The target is Mediator of RNA polymerase II transcription subunit 7, from Bradyrhizobium.

Target sequence: MDFQEQDVTDTTVTKEQMLAYVADARRLLAQVQDPIWAITPKQTDEEHLADYEVTLARTRVAFPEMEEKTEMNMVLGEGGIVYAFTGHSPTAADRAKALVGFIRTMPFLLDSLVASLEAKEEHSARVTELLQHNNTQLTENREQRAEIKRLQSRVKWLLELVPGEQMKAVSA

Starting binder sequence: MTDFEEFLKDHPGKEELIKAAKNLPESFFKYFDDGNDDGDFGFFSEELIKLFKTLWTIFETALKYFRN

Predicted complex (target, then binder):
């Protein structure tokens, strides 16, 4: 009743698995090069006229009821490839810009993740060493305190056997 | 015990990494949708979908890995 784990599997994530996922992401990022925010149909640069016509055809397939003059916010890549449409609502431009920013920061985040993976292995080994040392010192301290208590008891017993000065400190 | 979040406190880029991980798991594609009342999805290319699915896997897995 209490325990309903799978029969065999605990999911254990290794550094090698993480690095494999990062390699896949870097490969995919190379396919989404230099994204920009753009608006149709106002993009009429002669340099990109053929790309514009392809973009317009794709726009009409994706949004068949959209009027021809409606501005459509999008994320474009190299060669006029359309990676996303965010629409024509008042927030669509901001959402397209956010998507571009997110894509452009991913290489930095992946580099940071790899550095973190390597640092974690080194740091974990060091922490383990320090914890073992600390536990050894705690054990030694407990043994020393026990010895001190034994010696204190012996002194107290000896003082009760020897008549002499009343060393009962009235530190009451 | 080792706390992974404390281990990351001084690591450069940690806040961006944590923010990205939090943003990916929750309706990522709905954040970029045009906001149709029915939640209709706008166009996302297959390249972009594959990329963000892979990134989602990375960040979800990283959270597990760094927690031990």

All structures and binding effects described here are computed, not measured.

## Variant 1

What happens when the starting binder receives F7L, L17V and Y65S?

Prediction: Computed binding goes down, and the starting design remains the current lead. Binder Y65, in helix 3, originally lies against target K15, L117 and K120, while binder F7 only grazes the target and L17 has no steady contact. Losing the large tyrosine ring is a plausible cause, but the variant cannot be placed reliably on the target, and the three replacements are not separated.

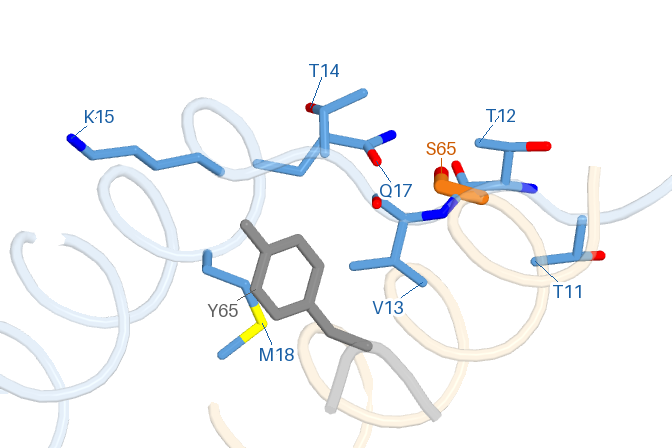
Y65S near target V13, T14 and K15, with the variant laid onto the earlier pose, the old side chain gray, the new one orange and target residues blue. In every panel, a dashed line is a polar contact in that particular model; only those that persist from model to model count as bonds in the text.

## Variant 2

How does I58T, in binder helix 3, affect binding?

Prediction: The variant is predicted to bind more tightly and becomes the current lead. Isoleucine touches target Y21 and V22, whereas threonine keeps only Y21. Nearby, binder L55 gains target L110, and binder A62 gains target M18 and L113. The smaller side chain may let the helix settle closer to this hydrophobic surface.

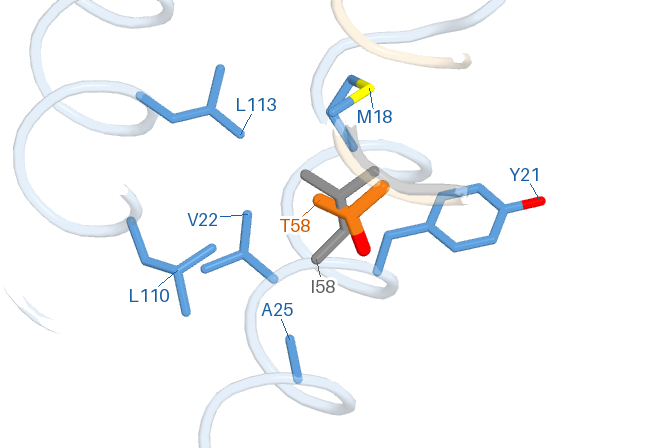
I58T among target M18, Y21, V22 and A25.

## Variant 3

What follows from T54S, one turn earlier in the same helix?

Prediction: Computed binding goes up, and S54 is carried forward. Threonine rests against target D24, A25 and L28; serine instead hydrogen-bonds to D24 and the A25 backbone. Binder T58 also gains a hydrogen bond to the backbone of target Y21. Removing a methyl group may give both hydroxyls a better approach to their polar partners.

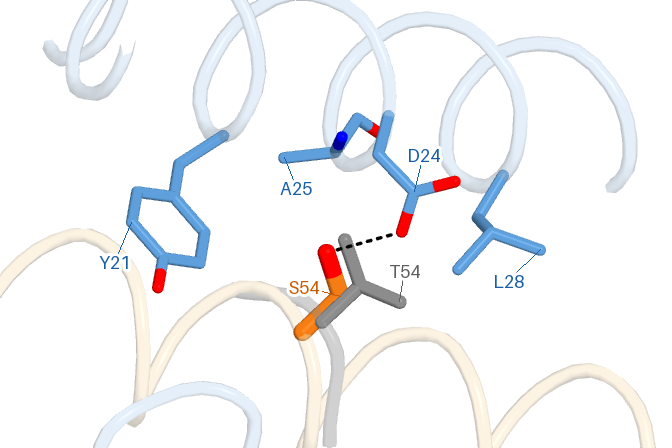
T54S beside target Y21, D24, A25 and L28.

## Variant 4

What do Y65W and F66H do near the end of binder helix 3?

Prediction: The pair is predicted to diminish binding and is dropped. The pose shifts, and tryptophan keeps target L117 and K120 but loses the tyrosine's contacts with V13, T14, K15 and M18. Binder F66 lies against target L113, S116, L117 and K120, whereas histidine retains only a backbone hydrogen bond to K120. A smaller, more polar ring probably suits those leucines poorly, though either replacement could contribute.

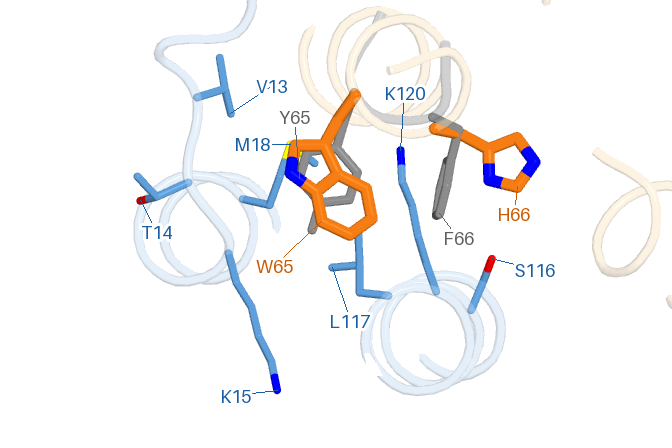
Y65W and F66H with target V13, K15, L117 and K120.

## Variant 5

How does the binder respond to P25A in helix 2 and N68Q at its C-terminus?

Prediction: It is predicted to bind more tightly, so both replacements stay. Asparagine only brushes target K120, while the longer glutamine, in a shifted pose, meets target T12 and V13 and hydrogen-bonds to the V13 backbone. Proline has no steady contact, and alanine grazes target F3 and F102. Binder F29 and D33 also gain contacts at the target's N-terminus. Either the added reach or a less constrained helix could be responsible.

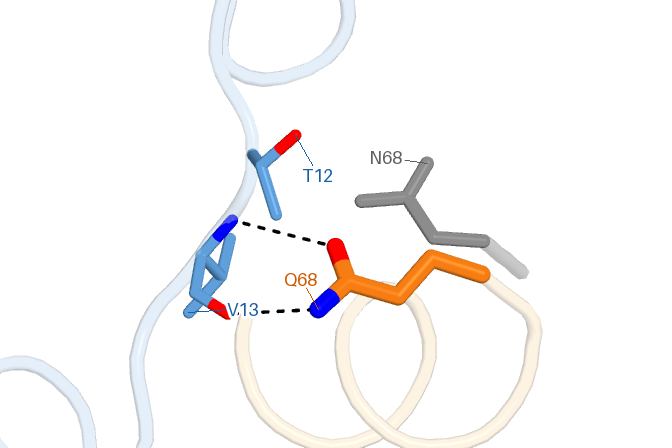
N68Q beside target T12 and V13, with the old binder laid onto the new pose.

## Variant 6

What is the effect of F41P, in the loop between binder helices 2 and 3?

Prediction: Computed binding is about the same, and the current lead keeps F41. Phenylalanine contacts target T59 and F85, while proline contacts target F63. One nonpolar contact patch seems to substitute for another.

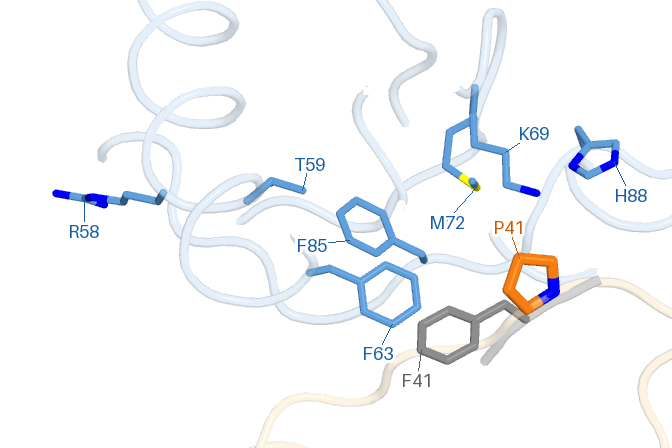
F41P near target T59, F63 and F85.

## Variant 7

What comes of K9Y in binder helix 1 together with K14L in helix 2?

Prediction: They are predicted to boost binding, and both join the current lead. Binder position 14 moves from target S116 to S112, while position 9 has no lasting contact in either form. Binder D38 gains a hydrogen bond to target S89, but contacts with target M1 disappear. These exchanges do not clearly explain the gain.

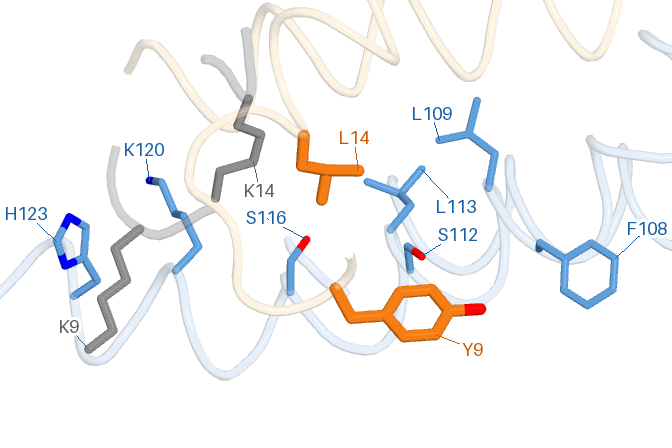
K14L and K9Y with target L109, S112 and S116.

## Variant 8

How does the binder fare with D10E in helix 1 and F41P and G42F in the loop?

Prediction: Computed binding goes up, and all three are kept. In the current lead, F41 touches target A62, F63 and F85; proline now nestles among target F63, M66, M72, G87 and H88. Binder G42 only skims target F85, whereas F42 brings a ring against target F63. Binder position 10 makes no steady contact either way. Since F41P alone is neutral in variant 6, the loop replacements may work together to cover this largely nonpolar patch, though their contributions are not isolated.

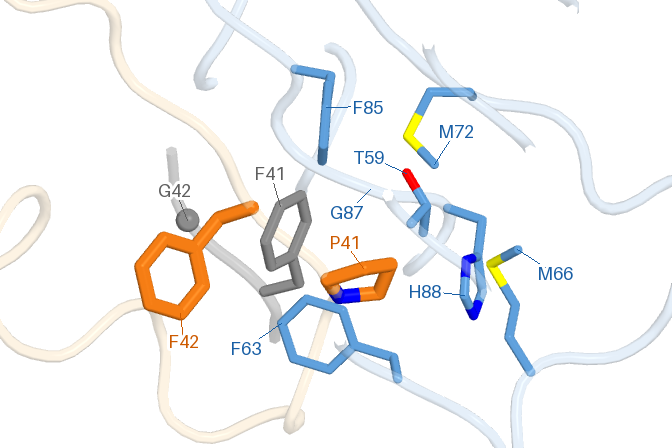
F41P and G42F among target F63, M66, M72, F85 and H88.

## Variant 9

What happens with F43E in the binder loop and Y65S in helix 3?

Prediction: The variant is predicted to bind far more weakly and is discarded. Binder F43 covers the target strand from V82 to F85. Glutamate keeps the backbone hydrogen bond with target F85 and touches F63, but gives up that coverage. Serine only grazes target V13, where tyrosine spans V13, T14, K15, L117 and K120, and the pose shifts. Stripping rings from two separate patches probably removes much buried surface.

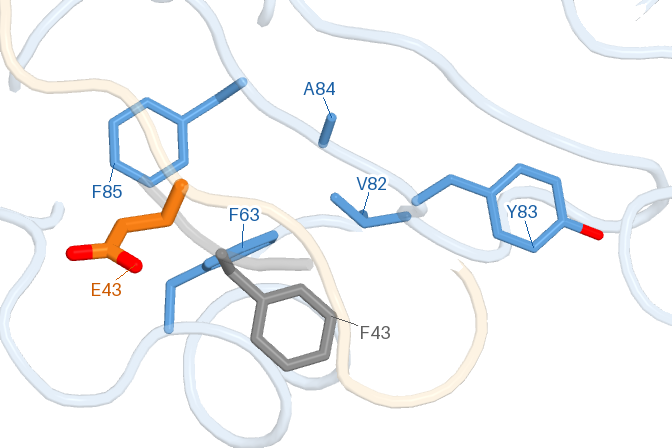
F43E beside target F63 and V82 through F85.

## Variant 10

What results from T61A and Y65W in binder helix 3?

Prediction: Computed binding is essentially unchanged, and neither is adopted. Alanine keeps the threonine's contacts with target M18 and Y21 but loses V13. Tryptophan holds target L117 and K120 while trading V13, T14 and K15 for M18 and S116. Another large ring thus seems acceptable here, which points toward F66H as the problem in variant 4, although the surrounding sequences differ.

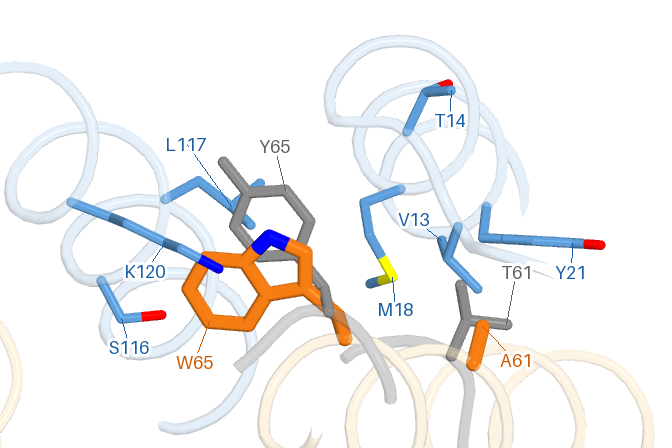
Y65W and T61A with target V13, M18, Y21, L117 and K120.

## Variant 11

How do F43L in the binder loop and L55T in helix 3 affect binding?

Prediction: Computed binding goes down sharply, so the current lead stands. Binder L43 preserves the backbone hydrogen bond to target F85 but none of the ring's packing along the strand. Binder L55 touches target M106 and L110, while threonine touches F102 and M106, bringing a hydroxyl into hydrophobic surroundings. The missing ring, the added polarity or both could account for the drop.

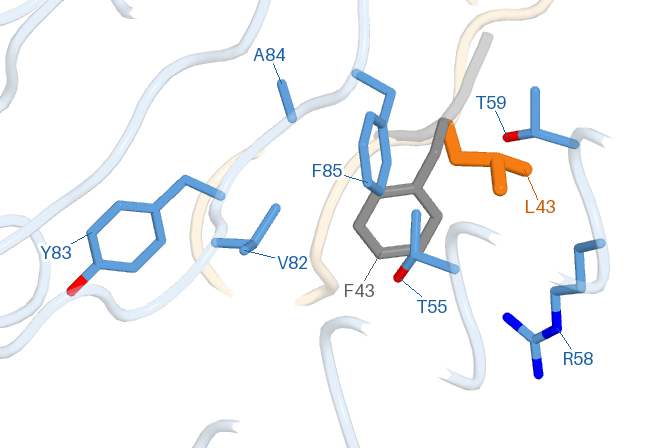
F43L near target V82, Y83, A84 and F85.

## Variant 12

What do F52H and A62R do in binder helix 3?

Prediction: They are predicted to diminish binding greatly and are not kept. Binder F52 sits among target L99, F102 and I103, where histidine finds no stable contact. Arginine retains the alanine's contacts with target M18 and L113, adding L117 and a hydrogen bond to S116, but the pose shifts. Its bulk may displace the helix just as a hydrophobic anchor is lost, so extra contacts need not mean a better fit.

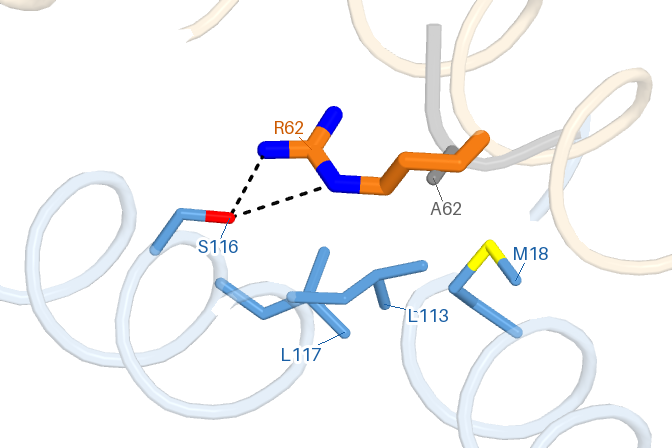
A62R among target M18, L113, S116 and L117.

## Variant 13

What follows from L17W in binder helix 2 with K50D and T61L in helix 3?

Prediction: Computed binding stays roughly level, and the current lead is retained. Tryptophan rests on target L109 and S112, where leucine only grazes L109. However, aspartate nearly loses the lysine's contact with target L28, and binder L61 keeps target Y21 without V13 or M18. The gains and losses may cancel.

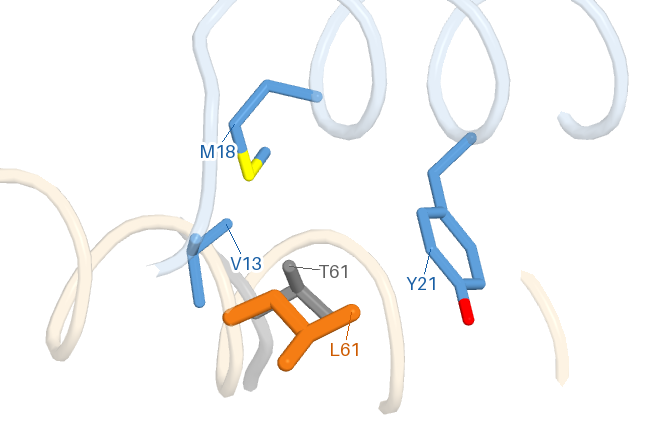
T61L beside target V13, M18 and Y21.

## Variant 14

How does the binder respond to F42W and F43M in its loop?

Prediction: It is predicted to bind more weakly, and both phenylalanines stay. Binder position 42 leaves target F63 for T86. Methionine touches target F63 and F85 and keeps the backbone hydrogen bond, but loses V82, Y83 and A84. A flexible chain may cover the strand less well than a flat ring, though the tryptophan could share the blame.

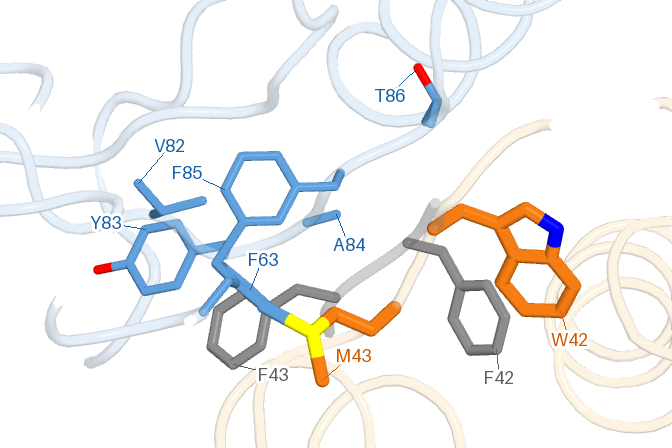
F43M and F42W with target F63 and V82 through T86.

## Variant 15

What does L17V do on its own in binder helix 2?

Prediction: Computed binding hardly changes, so L17 remains. Valine makes fuller contact with target L109 than leucine does, while binder L14 loses target S112. This tolerance suggests that the loss in variant 1 comes from its other replacements.

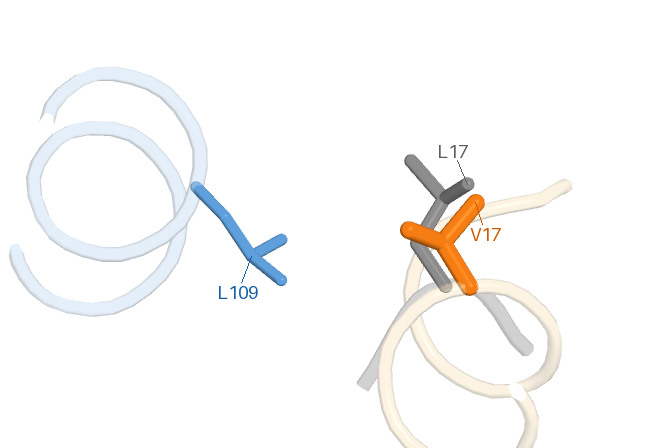
L17V next to target L109.

## Variant 16

What happens with F52R and A62D in binder helix 3 and Q68R at the C-terminus?

Prediction: Computed binding goes down steeply, and none is carried forward. The pose shifts, and binder R52 loses the ring's hold on target L99, F102 and I103. Aspartate touches target M18 and L113 as alanine does, but sets a charge against them. Binder R68 gives up the glutamine's contacts with target T12 and V13 and approaches the like charge of target K120. Each change could plausibly be costly.

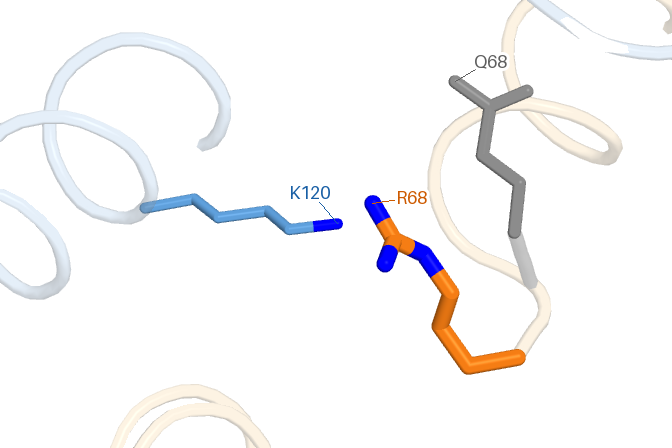
Q68R near target K120, with the old binder laid onto the new pose.

## The best design

Variant 8 is the best overall and is predicted to bind far more tightly than the start. It carries K9Y, D10E, K14L, P25A, F41P, G42F, T54S, I58T and N68Q.

Final binder sequence: MTDFEEFLYEHPGLEELIKAAKNLAESFFKYFDDGNDDGDPFFFSEELIKLFKSLWTTFETALKYFRQ

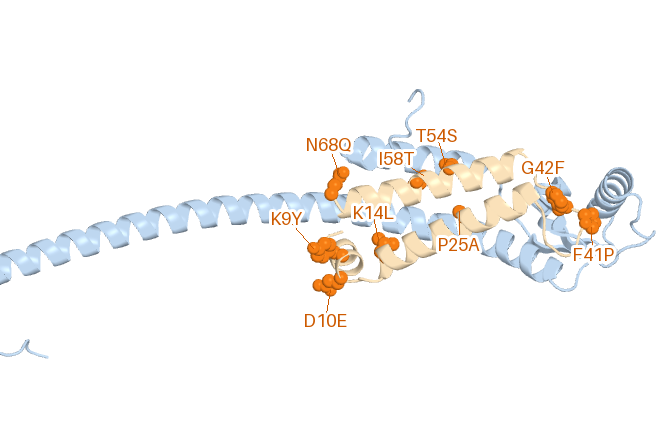
The final complex, with the target pale blue, the binder pale orange and side chains that differ from the start as orange spheres.

## What this target wants

The predictions favor aromatic anchors in the binder's loop and helix 3: F43 along target V82 to F85, F52 against target L99, F102 and I103, and Y65 and F66 around target L117 and K120. Binder L55 adds hydrophobic contact with target M106 and L110, while P41 and F42 cover the patch around target F63. This evidence comes mostly from combined replacements.

Between the anchors, the predictions favor small side chains. Binder S54 and T58, each beneficial as a single replacement, hydrogen-bond to the target helix bearing Y21, D24 and A25, and binder A62 fits against target M18 and L113. At the terminus, binder Q68 offers a neutral amide near target V13.

Binder positions 17 and 61 appear tolerant, as does tryptophan at 65. The computed results argue against removing the rings at binder positions 43 and 65, placing polar or charged side chains at 52, 55, 62 or 66, and bringing a positive charge at 68 close to target K120.